Target, the HTH-type transcriptional regulator YjiE from Pseudomonadota (possibly one domain of it): MNFSWLDDFLALDSTGNFSRAAEMRHMTQPAFGRRIKSLEEWIGTELFDRSTHPIRLTVAGEWFRTTATELLEQIAKVPGEARRIAQATSSSLPFAATHALSFTFLPGWLQKFDALTTGGT

Starting design, an 89-residue minibinder: SNEEHLFLLKDKNGRVLIMVRVTDDTPDEEIVRRAVKNARRVADRVEGDSVLKYSGGRFTLTARLYRDSKGNVWLDITLNGRPYRFRVN

A model of the two together, with the target as the first chain:
Amino acid sequence: MNFSWLDDFLALDSTGNFSRAAEMRHMTQPAFGRRIKSLEEWIGTELFDRSTHPIRLTVAGEWFRTTATELLEQIAKVPGEARRIAQATSSSLPFAATHALSFTFLPGWLQKFDALTTGGT
Amino acid sequence: SNEEHLFLLKDKNGRVLIMVRVTDDTPDEEIVRRAVKNARRVADRVEGDSVLKYSGGRFTLTARLYRDSKGNVWLDITLNGRPYRFRVN
């Protein structure tokens, strides 16, 4: 399971460099720049401070790094958690469905953003 | 089923230096190759000692990315009992 905007954000954060991040993401620098700008526009604020070298995060970008990393880790757990909840339901655990719904706390914009970017279906 | 695993190696500030997405079917050598490729792209940003320990599915993984006193950047991986070591800068 993969959200391409998360990969784009992390590539720029890890490298501090648009050219190097674009190479990691297998696209041109102008195309990569537009994807980052689209993410920031959808969020409604800048995540990167482009006035520095290497490029740094804004205060909002620092929050986004923490949140995005946590979301990636939770998304990676989804298939295993669903299988475990299915086993628990067959064992008459009344809370199993509510725990699966707890994974739906992901902000709707995150789920919709991946669909808009047509990530590798 | 083919369970997905996410290996995230972070620095002290929470910046993800290495990210590898794998399944139980991904060969160990491919995982190591991807980790080395990622590490080489961020070697100049490695300031301290970053460690990941992961246990899940068929994987037991310890990875360490660090800069030595001479300025060399190393990636040390133990994956399923087998050690690997690379200079990445």

The site on the target includes helical residues D7, L10, D13, S14, T15, R20, E23, M24, R65 and T69, and loop residues M1, F3, G16, H26, P54 and I55. The binder meets it with its first two strands, the loop between them and its first helix. All structures and binding outcomes here are computer predictions, not measurements. Each mutant is built on, and compared with, the incumbent: the best design so far.

R21P+D44N is predicted to weaken binding sharply. Binder R21, on the second strand, forms a salt bridge with target D7 and a hydrogen bond with N2, while D44 on the helix pairs with target R20. The mutant has no reliable docked structure. Both charges are gone and proline may disturb the strand, so the blame cannot be divided.

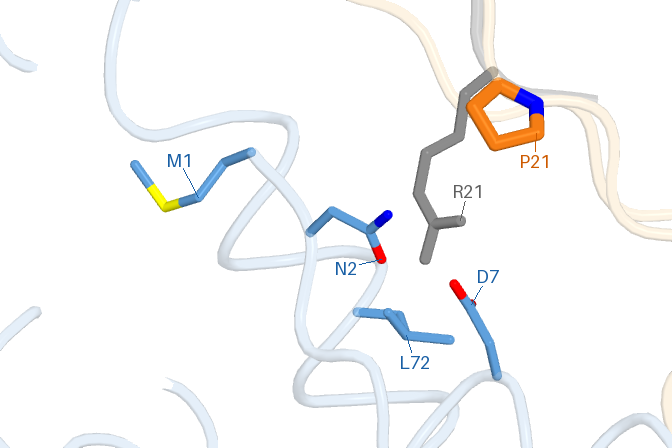
R21P overlaid on the incumbent's pose near target M1, N2, D7 and L72, with the old side chain gray, the new one orange and target residues blue. Throughout, dashed lines are the polar contacts of just the one model drawn; the text follows the consensus of the predictions, so the two can differ.

R15W brings a large predicted loss, with no dependable placement on the target. In the binder's loop, R15 packs against target D13 and S14, forms a salt bridge with D13 and hydrogen-bonds to its backbone. Arginine's flexible, charged side chain seems to suit this spot better than a rigid aromatic one, even with the target's positive R65 nearby.

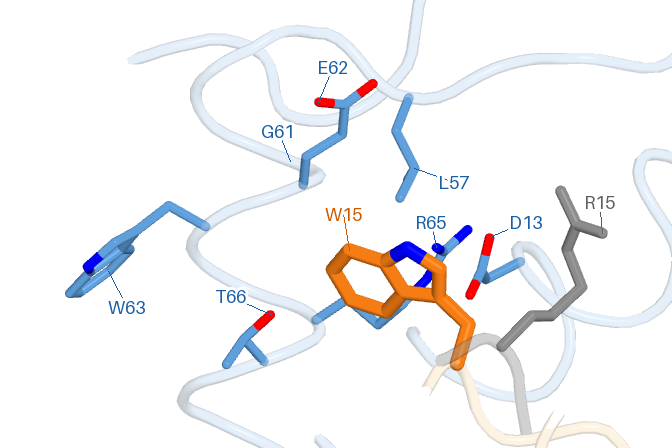
R15W overlaid on the incumbent's pose near target D13, E62, W63 and R65.

With L8N+R15Y, predicted binding again falls steeply, and the docking is uncertain. Tyrosine can donate a hydrogen bond but cannot replace the charge that R15 offers target D13. On the first strand, asparagine also replaces a leucine that packs against target E73, and either change could be responsible.

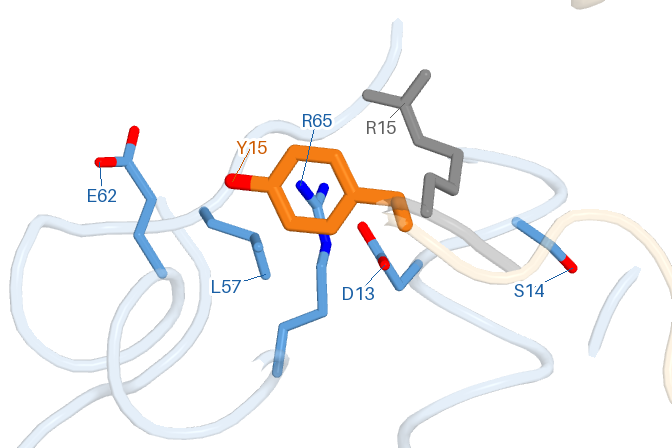
R15Y overlaid on the incumbent's pose near target D13, S14 and R65.

R15S+V16I is also predicted to weaken binding greatly. Serine is short and uncharged, so it cannot keep the salt bridge to target D13, and isoleucine adds bulk where V16 rests on target L10. No trustworthy complex emerges to show which matters more.

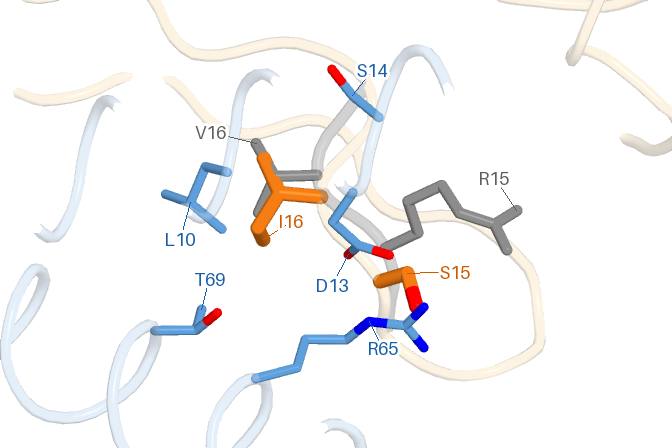
R15S+V16I overlaid on the incumbent's pose near target L10, D13, S14 and R65.

R15A+R41F gives a predicted loss, though a less severe one. Alanine strips the loop of its arginine, and phenylalanine replaces a helix residue that packs on target E23 and M24. The binding mode is doubtful, so this pair says little about phenylalanine itself.

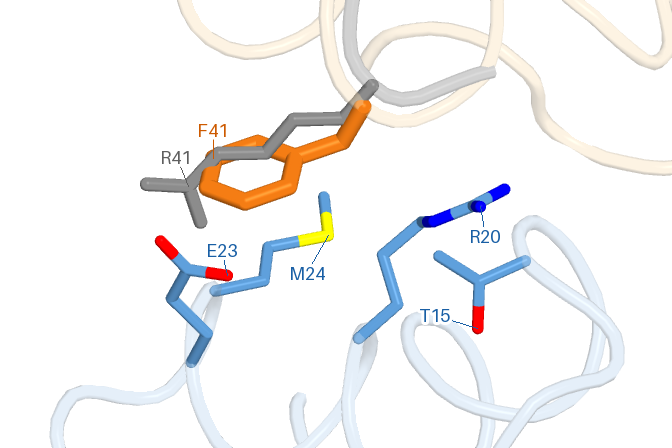
R41F with target T15, R20, E23 and M24.

R41L is predicted to strengthen binding and becomes the incumbent. Leucine keeps the packing on target E23 and M24. Arginine makes no salt bridge here, so a compact hydrophobic side chain plausibly does the same job without bringing a charge against methionine or close to target R20. New packing appears elsewhere too: binder M19 on target D7, N38 on M24, and R45 on T15.

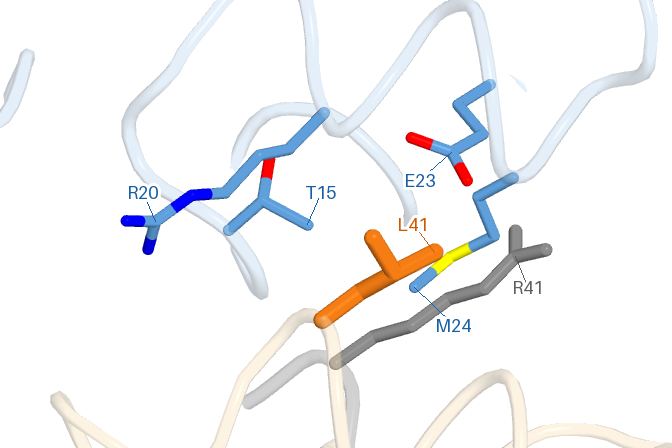
R41L with target T15, R20, E23 and M24.

L6M+K10E produces a large predicted loss and cannot be docked with confidence. On the binder's first strand, L6 packs on target L72 and A76, and K10 forms a salt bridge with target E73. Methionine is a mild substitution, whereas glutamate would face a like charge. The reversal is the likelier cause, though it is not tested alone.

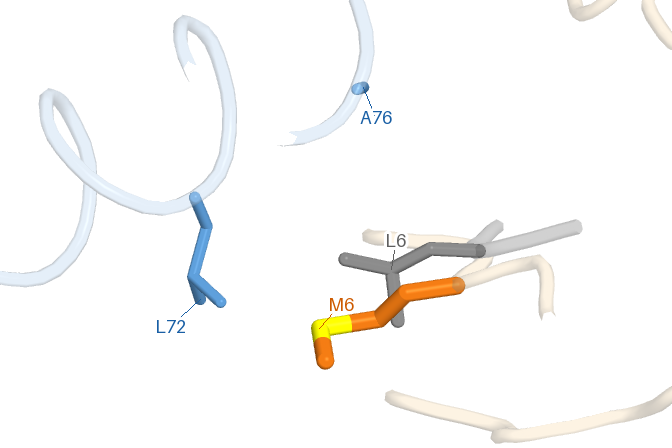
L6M with target L72 and A76.

For R15E+L17A, the prediction is much weaker binding, without a settled position on the target. Glutamate would repel target D13, and any attraction to R65 apparently fails to compensate. Binder L17 only grazes target S14, but shortening it could also affect the binder's own packing.

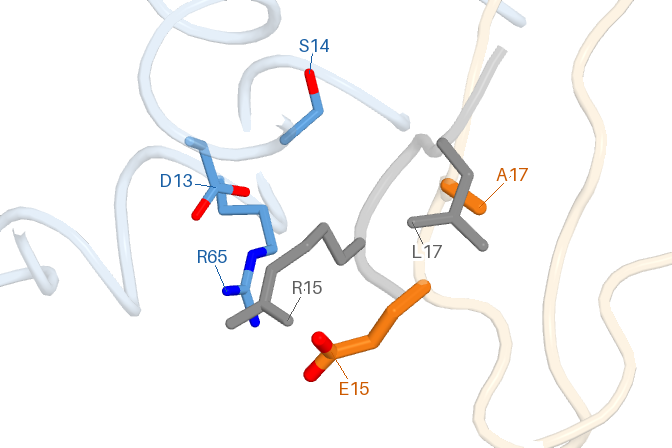
R15E+L17A overlaid on the incumbent's pose near target D13, S14 and R65.

R21E alone is predicted to weaken binding substantially. The salt bridge with target D7 gives way to neighbouring negative charges. Glutamate packs on target N2, and binder K37 gains a hydrogen bond to target H26, but these do not make up the difference. Together with the earlier proline mutant, this suggests that position 21 needs its positive charge.

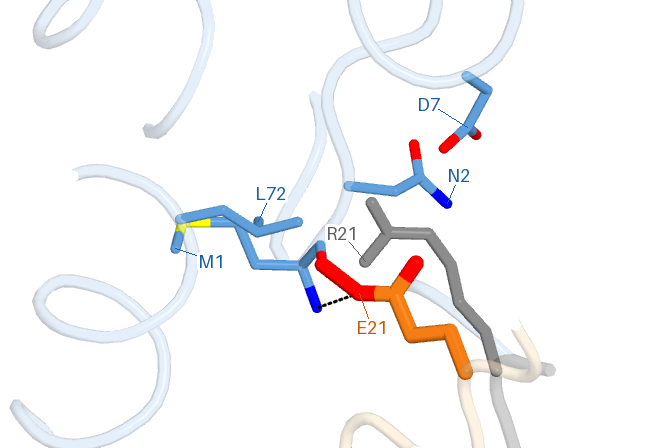
R21E with target M1, N2, D7 and L72.

L8A+R15P leads to a steep predicted loss and an unreliable complex. Alanine trims the side chain that packs on target E73, while proline removes the charge facing D13 and constrains the loop. Every replacement of binder R15 so far accompanies a predicted loss, although only tryptophan is tried on its own.

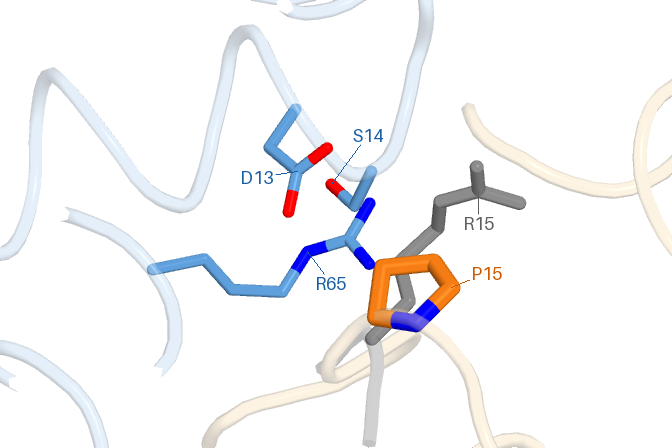
R15P with target D13, S14 and R65.

M19P+K37H yields a predicted gain, and both mutations pass into the new incumbent. On the second strand, M19 packs against target D7, whereas P19 lies against L10 and M24, more natural partners for a nonpolar side chain. On the helix, K37 just brushes target H26, whereas H37 packs on it and hydrogen-bonds to the backbone of E23. Both changes look useful, but their contributions cannot be separated. Proline often disrupts strands, so its acceptance here should not be generalized.

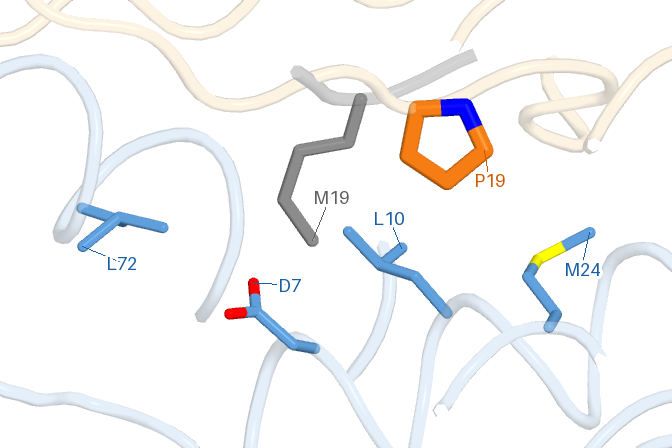
M19P with target D7, L10, M24 and L72.

V42H is predicted to weaken binding drastically. From the binder's helix, V42 packs against target S14 and T15. Histidine is larger and more polar and probably does not fit that space, although no credible docked structure is available to confirm a clash.

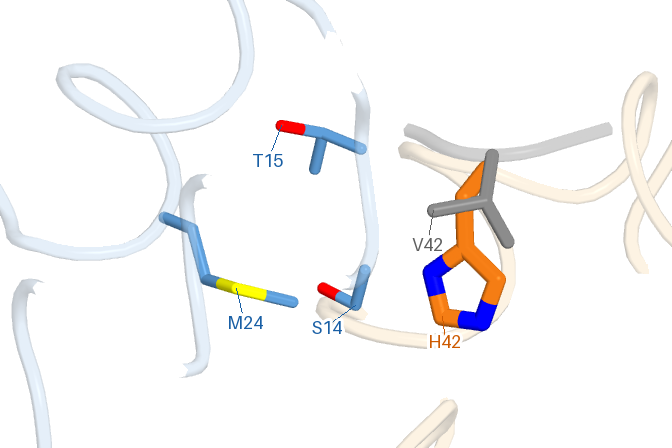
V42H with target S14, T15 and M24.

S50A leaves predicted binding essentially unchanged and is not kept. This position on the binder's third strand makes no persistent contact with the target as either serine or alanine. Binder R15 loses its packing on target D13, with little apparent consequence.

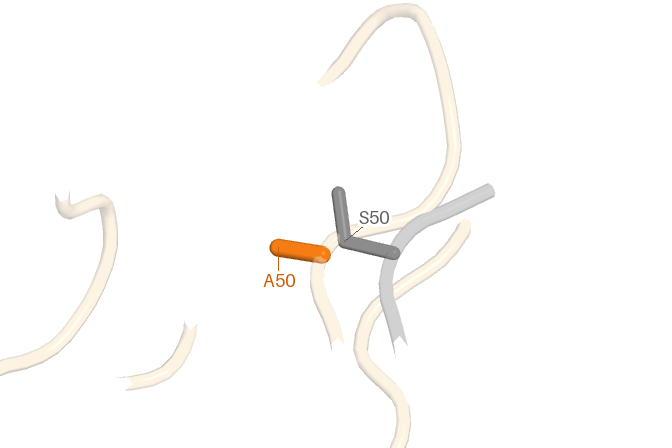
S50A, with no target residue close enough to be drawn.

V16F results in a predicted loss. Valine in the binder's loop packs on target L10, and phenylalanine keeps that contact while also reaching R65 and T69. The added contacts do not explain the result. Perhaps the ring prevents the loop from sitting comfortably, and in any case touching more of the target is no guarantee of improvement.

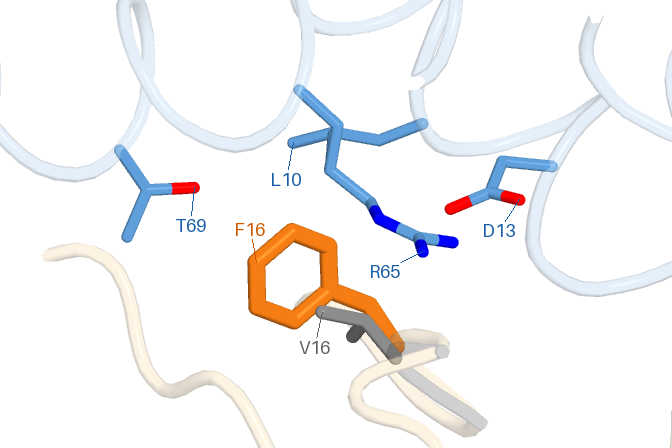
V16F with target L10, D13, R65 and T69.

V16A+I18L is predicted to strengthen binding, and the pair is carried forward. Alanine gives up the packing on target L10, but its backbone now hydrogen-bonds to target D13, and binder R21 gains packing on D7. A smaller side chain may let the loop settle closer, which would fit the predicted losses in the mutants carrying isoleucine or phenylalanine here. Position 18 has no lasting target contact before or after, yet could act through the binder's fold, so alanine cannot take sole credit.

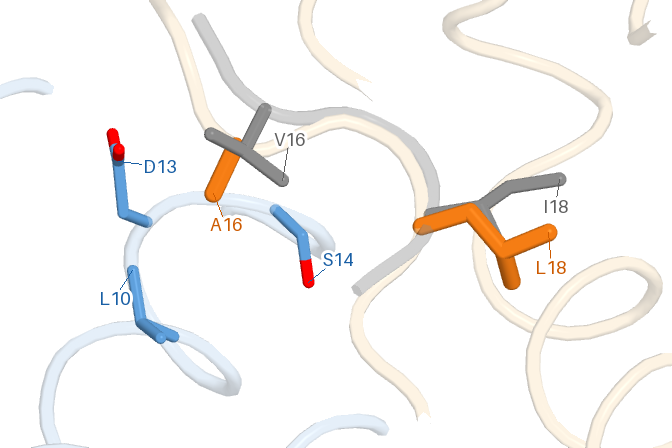
V16A+I18L with target L10, D13 and S14.

L6T+N38D causes a large predicted loss. Binder L6, which now packs on target L10, becomes a threonine with no stable contact. D38 still packs on target M24, as asparagine does, but puts a negative charge against a hydrophobic side chain. The hydrogen bond from binder A16 to target D13 and the packing of P19 on M24 both disappear. Binder R15 regains a salt bridge and a hydrogen bond with D13, and N13 a backbone hydrogen bond to target R65, but these polar contacts apparently cannot offset the damage.

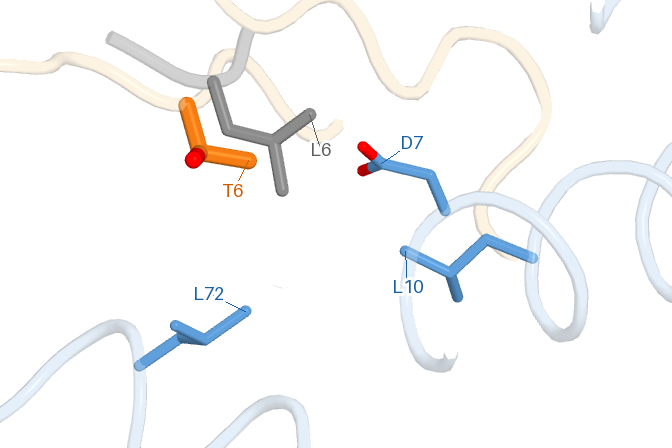
L6T with target D7, L10 and L72.

The best design carries V16A+I18L+M19P+K37H+R41L. It has a confidently modelled interface and is predicted to bind far more strongly than the starting design.

Its sequence: SNEEHLFLLKDKNGRALLPVRVTDDTPDEEIVRRAVHNARLVADRVEGDSVLKYSGGRFTLTARLYRDSKGNVWLDITLNGRPYRFRVN

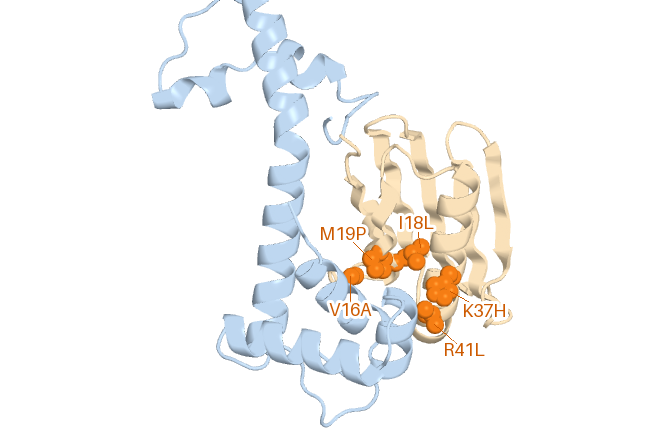
The final complex, with the target pale blue, the binder pale orange and the side chains that differ from the start as orange spheres.

For this target, the predictions favor nonpolar packing around L10 and M24. Binder L6, L8 and P19 cover L10, while P19, N38 and L41 meet M24. Leucine at 41 is the one gain isolated by a single mutation. On the same helix, the preferred design has a small hydrophobic V42 against target S14 and T15, and H37 reaching target H26 and the backbone of E23.

Around that packing, the predictions favor complementary charges and hydrogen bonds to the target's backbone. Binder R21 pairs with target D7 and packs on F3, D44 pairs with target R20, and R45 bonds to the backbone of D13 and S14 while packing on T15 and P54. In the loop, the preference is for a small residue at 16, whose backbone bonds to target D13, and for arginine at 15. In the best design that arginine bonds to the backbone of S14, so its value may go beyond the original salt bridge.

The predictions argue against replacing binder R15, placing an acid opposite target D7, or adding bulk at binder positions 16 and 42. On the weaker evidence of paired mutations, they also discourage shorter or polar residues at 6 and 8, an acid at 10 or 38, and removal of the charge at 44.